Replacements in an antibody Fv against a TusA family sulfurtransferase

The target was a sulfurtransferase TusA family protein from Thermoprotei: MSSEKKRFTIDLEKEAVTCGGVVAAILTNLKRVKPGEELYVKAGEDQIKELNEILDLLNRHEIIKIITKYSDREYILMRLK

The starting Fv, numbered sequentially along each chain, was: VH: QVQLVQSGAEVKKPGSSVKVSCKASGGTSSLGQASWVRQAPGQGLEWMGWIDIGLGLTNYAQKFQGRVIITADESSNTAYMELNSLKSEDTAVYYCAKHKLEKVGGLFFPRNNFLVIWGQGTMVTVSS VL: DIVLTQTPLSLPVSLGDQASISCRSSQSLLSSDGNTYLHWYLQKPGQSPKLLIYKVSNRYSGVPDRFSGSGSGTDFTLKISRVEAEDLGVYFCSQLTSLSTATFGAGTKLELK

Modelled complex:
Amino acid sequence: MSSEKKRFTIDLEKEAVTCGGVVAAILTNLKRVKPGEELYVKAGEDQIKELNEILDLLNRHEIIKIITKYSDREYILMRLK
Amino acid sequence: QVQLVQSGAEVKKPGSSVKVSCKASGGTSSLGQASWVRQAPGQGLEWMGWIDIGLGLTNYAQKFQGRVIITADESSNTAYMELNSLKSEDTAVYYCAKHKLEKVGGLFFPRNNFLVIWGQGTMVTVSS
Amino acid sequence: DIVLTQTPLSLPVSLGDQASISCRSSQSLLSSDGNTYLHWYLQKPGQSPKLLIYKVSNRYSGVPDRFSGSGSGTDFTLKISRVEAEDLGVYFCSQLTSLSTATFGAGTKLELK
């Protein structure tokens, strides 16, 4: 019996320009992600600083946790609340 | 069209706390994101903190870290700012201000992020 | 933290004068999305601040065209081509970070000579 976890994907190199930056892209997409669902995030090299800042803030508020860190630019996150 | 209405003036003693409310009314828009900004008599504007109401995410100015608590009740479209351990230097008018959010391609983001609508202000006086 | 330095702090004028107010940022305000989130607010006596100019040069709804903003990077200017009595008050420049934190300049009081 297979089950499919709903996973949202953000390619920040594409979406940050559209959304008004890395943080805006993350927050906007996160609002579509329910507690228990996952968010895959991939960033460009020049986006690492902003990505680190928003992930740290979200983690300290326990809004997300990092499930998998593939690199400084590529994560799977889970929405906690 | 949207208005921000704040709670009334307060007189407080040093060491106590104050909680100021800010309710959005009129139109269909929620607060979404809101900031709290204060202004001491005869002085400039000082940002205190911000909240994204949908996520409950806050970020505070370092000066107020540990003393300020910003919360919201999404169902009543109301934000709150609580400032603890009050000192005479905290005497000021406290403003709430709504951030502009812009929807592009089915997503909301602060592309035109600025403090678009301000409340009327709440005078908090801290004196012995 | 970003520091915004406004000059002058007081600007005495006669009605009809052109006025120019400077705002300098301690670091570039250019965002990775290509926008510069530098804004101007006017606070008239006894009132809340009101948005005047957003993103350097865009007039907010209802703002007369005698107000114009310009600049880039770290240096920004607000100009009033012909000062009217309703323009008197304190002008603040402001910026927002990607985390939606705001910084304000100290303000410039536009007042009659």

Every structure and every verdict on binding here came from computation rather than experiment.

The first mutant combined heavy D52E and F108L. Asp52, in CDR-H2, formed a salt bridge with target Lys31, while Phe108, in CDR-H3, grazed target Thr28. As far as predicted binding went, the pair was detrimental. Glu52 held no steady contact, and Leu108 only brushed target Lys31. The longer acid may have been misplaced for the bridge, though the two replacements could not be separated.

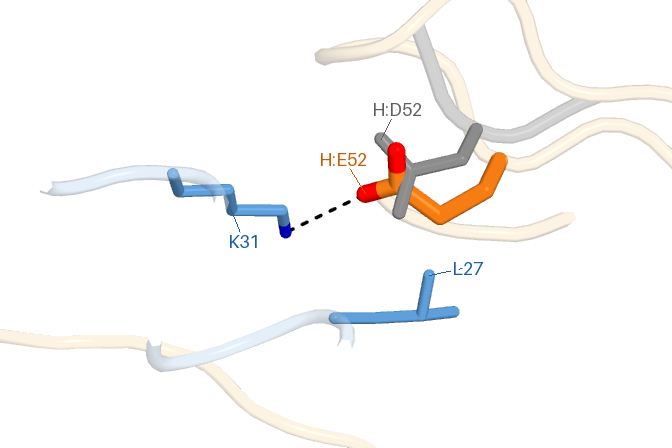
Heavy D52E beside target Leu27 and Lys31, with the old side chain gray, the new one orange and target residues blue. These views use one predicted model apiece and draw its polar contacts as dashes; the text goes by what most predictions agree on, which may be fewer bonds.

Heavy L57F replaced a CDR-H2 leucine that lay against target Leu27, Leu57, Leu58, His61 and Ile63. Its predicted affinity was far lower than that of the running best, still the starting design. The complex could not be modelled with confidence. Probably this largely hydrophobic patch had no room for a rigid ring.

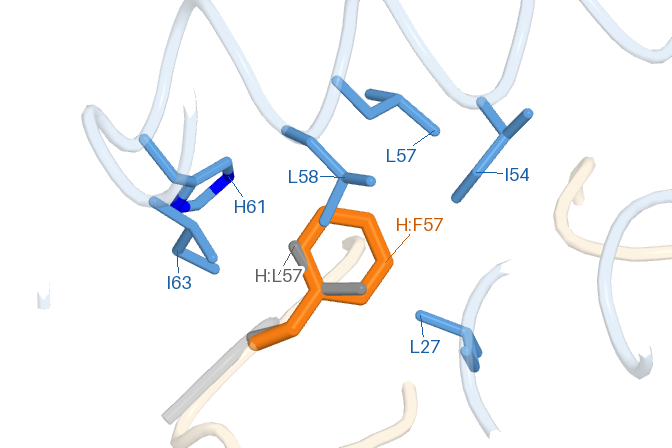
Heavy L57F with target Leu27, Ile54, Leu57, Leu58, His61 and Ile63.

Light Y37F removed the hydroxyl from a CDR-L1 tyrosine that just reached target Gly20. It seemed to leave predicted affinity intact. Phenylalanine made the same glancing contact, suggesting that the hydroxyl contributed little in this design.

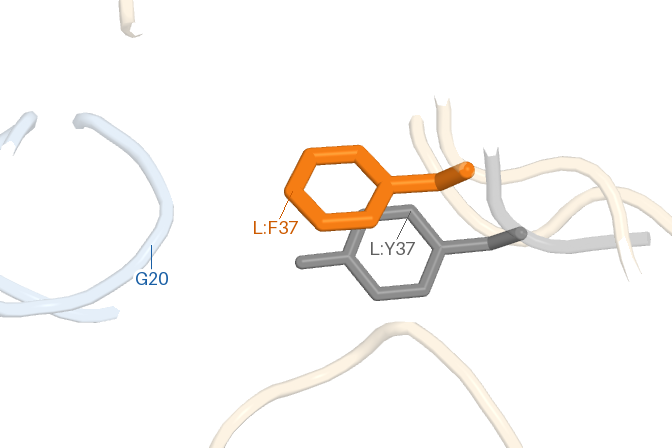
Light Y37F near target Gly20.

Light S32A altered a CDR-L1 serine that hydrogen-bonded to target Glu50. In the prediction, the change did essentially nothing. Alanine lost that bond and brushed target Asp46, while light Leu99 picked up target Glu53. The bond may have been worth little more than one to water.

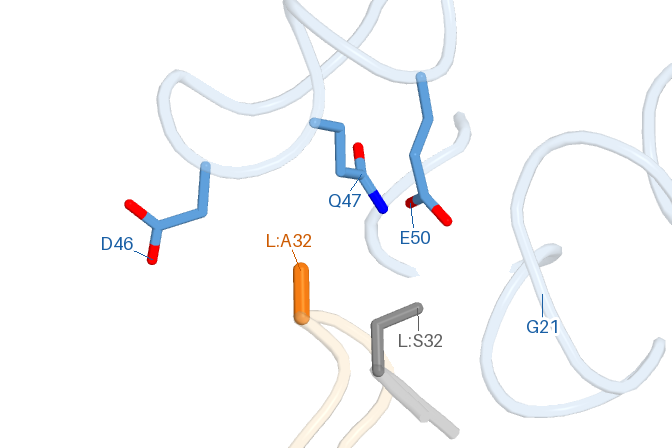
Light S32A with target Gly21, Asp46, Gln47 and Glu50.

Heavy F109Y added a hydroxyl to a CDR-H3 ring that rested on target Thr18, Cys19 and Gly20. It was predicted to help binding and became the running best. Tyrosine stayed against target Thr18 and Cys19, reached Thr28, and hydrogen-bonded to the Thr18 backbone. The likely advantage was a polar tip added without sacrificing aromatic packing.

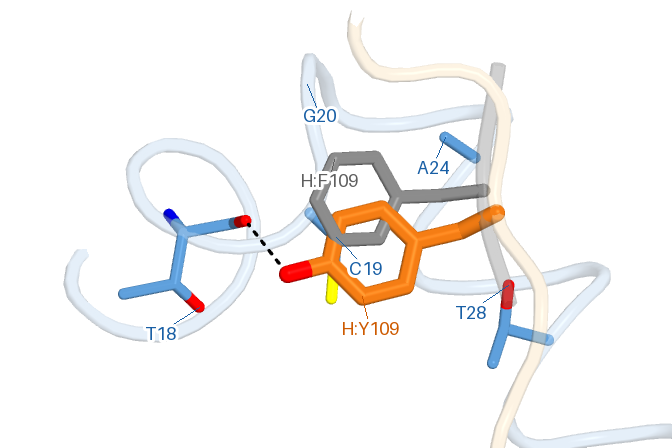
Heavy F109Y with target Thr18, Cys19, Gly20, Ala24 and Thr28.

Light S98N and L99P came together in CDR-L3, where Ser98 now hydrogen-bonded to target Glu50 and Leu99 lay on target Val23. For computed binding, the pair was neutral and was not kept. Asn98 only skimmed target Val23 and Glu53, but Pro99 still covered Val23, which may have been enough.

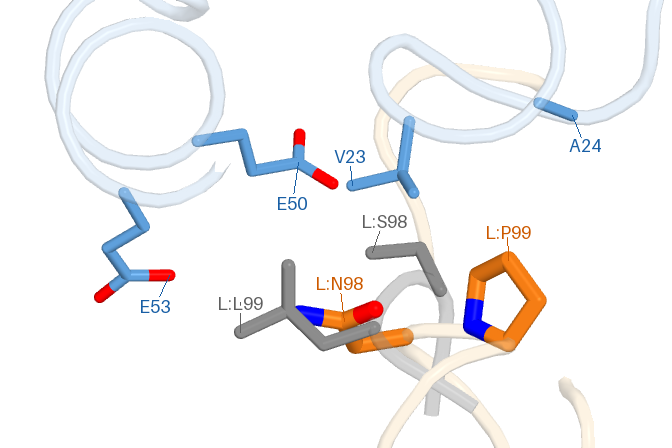
Light S98N and L99P with target Val23, Ala24, Glu50 and Glu53.

Heavy T58Q lengthened a CDR-H2 residue that hydrogen-bonded to target His61 through both backbone and side chain. The mutant's predicted affinity was lower than that of the running best. Glutamine preserved this bonding, so the local contacts did not explain the drop. Heavy Tyr109 stopped packing on target Thr18, but that had also happened in the preceding, neutral mutant.

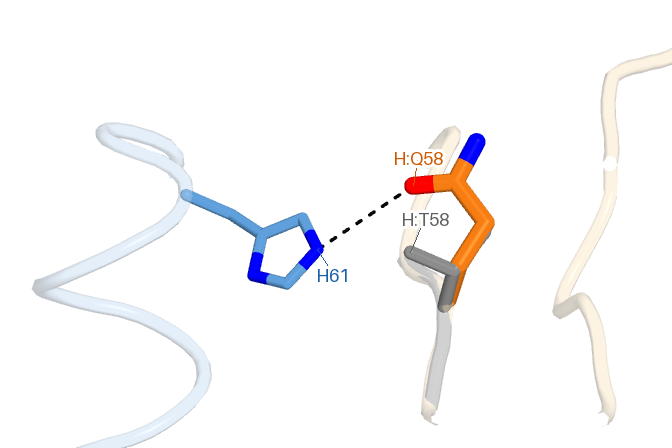
Heavy T58Q beside target His61.

Light S31T, in CDR-L1, was paired with light S100F, in CDR-L3. Neither serine had a steady contact with the target. Together the replacements greatly enhanced predicted affinity, and both entered the running best. Phe100 spread over target Val23, Glu53, Ile54 and Leu57, whereas Thr31 merely grazed target Glu50. Light Ser32 also gained contacts with target Asp46, Gln47 and Glu50. Burying nonpolar helical surface under the ring was a plausible cause, although this mutant alone could not apportion credit.

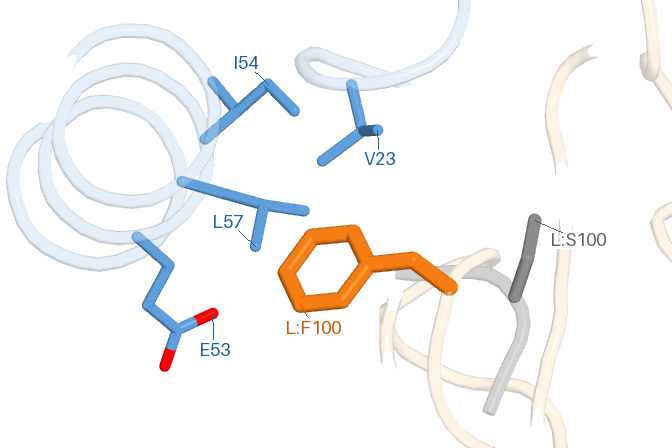
Light S100F with target Val23, Glu53, Ile54 and Leu57.

Heavy D52N was combined with light Y37F. Asp52 still paired with target Lys31, and Tyr37 by now hydrogen-bonded to the backbone of target Gly20. The change hurt badly in the prediction. Neither new residue held a steady contact, and the pose shifted, with heavy Trp50 leaving target Leu27 and heavy Leu55 leaving target Leu30 and Lys31. Losing the charge was a likely cause, but the tyrosine's bond had gone too.

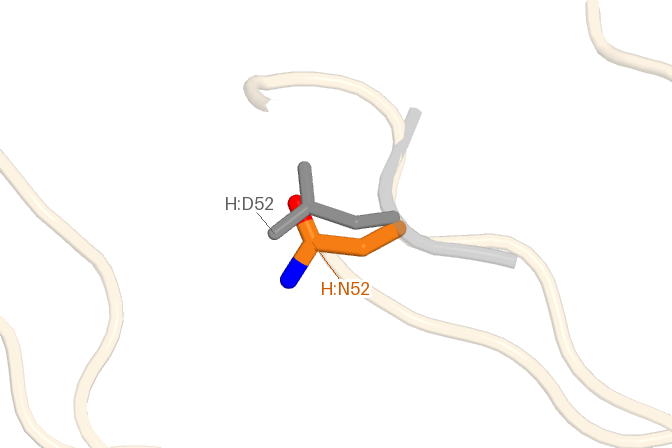
Heavy D52N, with the old binder laid onto the new pose and no target residue close enough to draw.

Heavy N113R replaced a CDR-H3 asparagine that had no stable hold on the target. It helped computed binding and was carried into the running best. Arginine hydrogen-bonded to the backbone of target Gly20. Its length presumably brought a donor to a carbonyl that asparagine could not reach.

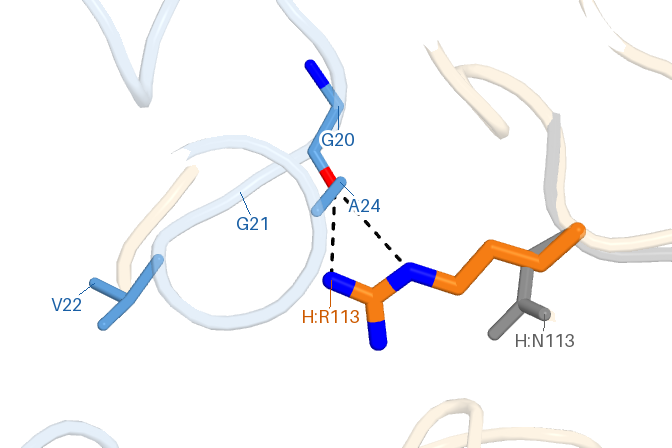
Heavy N113R with target Gly20, Gly21, Val22 and Ala24.

Light Y37I put a branched aliphatic side chain in place of the tyrosine bonded to the target Gly20 backbone. For predicted binding, it was detrimental. Isoleucine made no steady contact, and light Ser32 lost target Gln47 and its backbone bond to Glu50. Since phenylalanine had been tolerated before the tyrosine's bond appeared, the cost could have come from losing the ring, the bond or both.

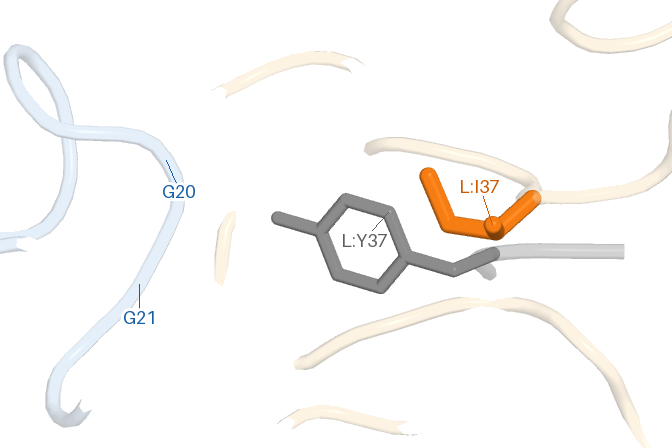
Light Y37I near target Gly20 and Gly21.

Light S98T added a methyl group to a serine that now only brushed target Val23. Predicted affinity was about the same as for the running best. Threonine lightly touched target Val23 and Glu53, consistent with a tolerant position at the rim.

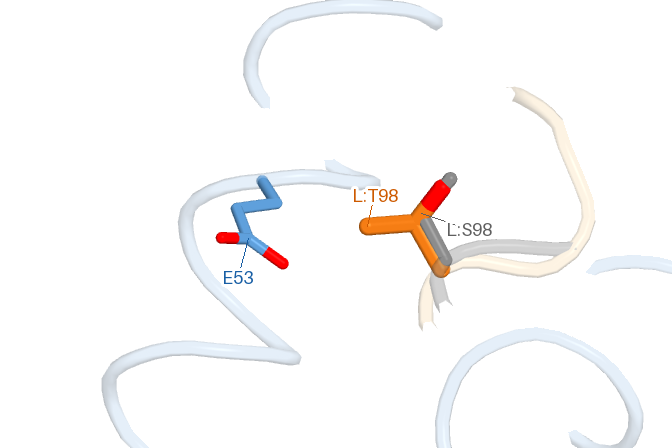
Light S98T near target Glu53.

Heavy R111T shortened a CDR-H3 arginine that hydrogen-bonded to the backbone of target Thr18 and lay against Cys19. It seemed to diminish computed affinity. Threonine kept the Cys19 contact but not the bond, and light Tyr37 lost its bond to target Gly20. Here too, the target backbone appeared to favor a long donor.

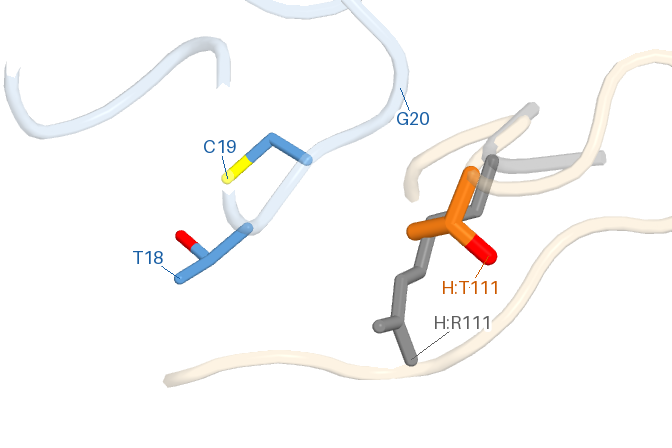
Heavy R111T with target Thr18, Cys19 and Gly20.

Light F100S restored serine in place of the ring covering target Val23, Glu53, Ile54 and Leu57, with light Thr31 left in place. The change was predicted to hurt. Serine held none of that surface, and light Ser32 and Tyr37 also lost contacts. This isolated Phe100 as a contributor to the earlier gain, probably through burial and by steadying the light chain, though it left the share of Thr31 unknown.

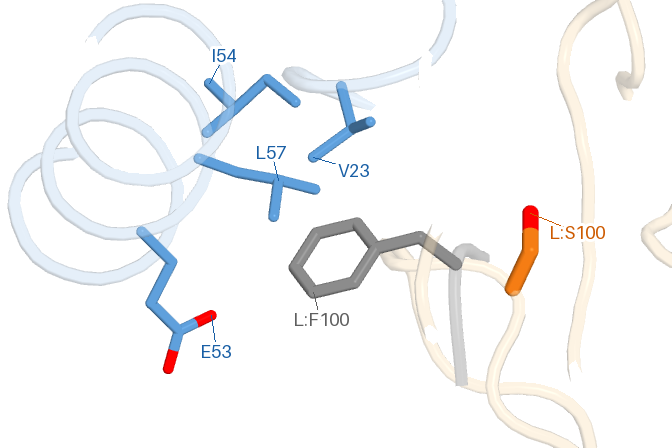
Light F100S with target Val23, Glu53, Ile54 and Leu57.

Heavy D52G removed the side chain that formed the salt bridge with target Lys31. It severely hindered predicted binding. Glycine had no steady contact, and the pose shifted, again pulling heavy Trp50 off target Leu27 and heavy Leu55 off target Lys31. With no second replacement involved, this pointed to Asp52 as an anchor, though glycine may also have loosened the loop. The mutants carrying glutamate and asparagine fitted a need for both the right charge and the right length.

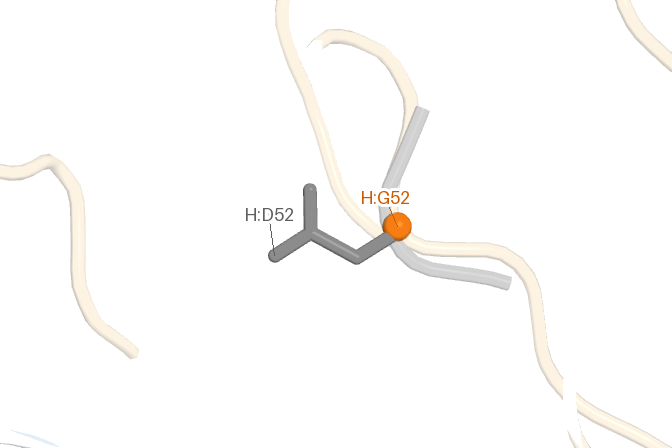
Heavy D52G, with the old binder laid onto the new pose and no target residue near enough to show.

Heavy L115F enlarged a CDR-H3 residue with no steady target contact. As far as predicted binding went, it was neutral. Phenylalanine did not engage the target either, so its extra bulk presumably had nothing to cover.

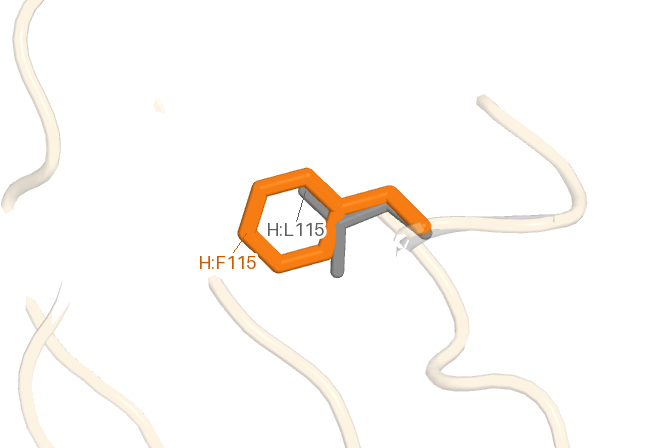
Heavy L115F, with no target residue close enough to draw.

Heavy F108S removed the ring from a residue whose backbone now hydrogen-bonded to target Thr28. Computed affinity stayed about level with that of the running best. Serine made the same bond, suggesting that the main chain did the work here.

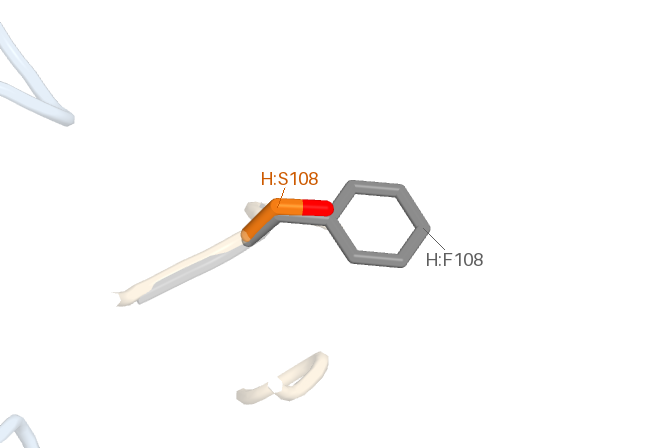
Heavy F108S, with no target residue near enough to show.

The best design overall carried heavy F109Y and N113R with light S31T and S100F. It was predicted to bind far better than the start, with a confidently modelled interface. Its sequence was: VH: QVQLVQSGAEVKKPGSSVKVSCKASGGTSSLGQASWVRQAPGQGLEWMGWIDIGLGLTNYAQKFQGRVIITADESSNTAYMELNSLKSEDTAVYYCAKHKLEKVGGLFYPRNRFLVIWGQGTMVTVSS VL: DIVLTQTPLSLPVSLGDQASISCRSSQSLLTSDGNTYLHWYLQKPGQSPKLLIYKVSNRYSGVPDRFSGSGSGTDFTLKISRVEAEDLGVYFCSQLTSLFTATFGAGTKLELK

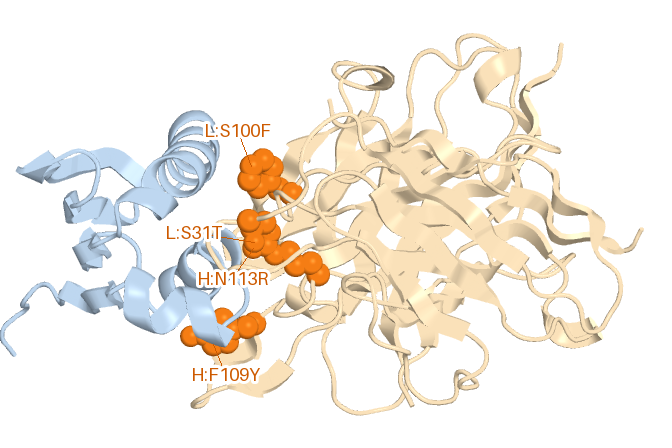
The final complex, with the target pale blue, the binder pale orange and side chains that differ from the start as orange spheres.

Taken together, the predictions favored a CDR-H2 with aspartate at heavy 52 to meet target Lys31, leucine at heavy 57 against target Leu57, Leu58, His61 and Ile63, and threonine over glutamine at heavy 58. Heavy Trp50 and Leu55 covered target Leu27 but were never varied. On the light chain, they favored a large hydrophobic side chain, here phenylalanine, at position 100 over target Val23, Glu53, Ile54 and Leu57.

Around target Thr18 to Gly20, they favored side chains able to reach and hydrogen-bond to the backbone: arginine at heavy 111 and 113, and tyrosine at light 37. Tyrosine was also preferred at heavy 109, although in the final model it packed on target Cys19, Ala25 and Thr28 without its earlier bond. Heavy 108 and 115 and light 32, 98 and 99 tolerated replacements without predicted gain. The things to avoid, by these predictions, were disturbing heavy Asp52, putting a ring at heavy 57, and shrinking heavy Arg111, light Tyr37 or light Phe100.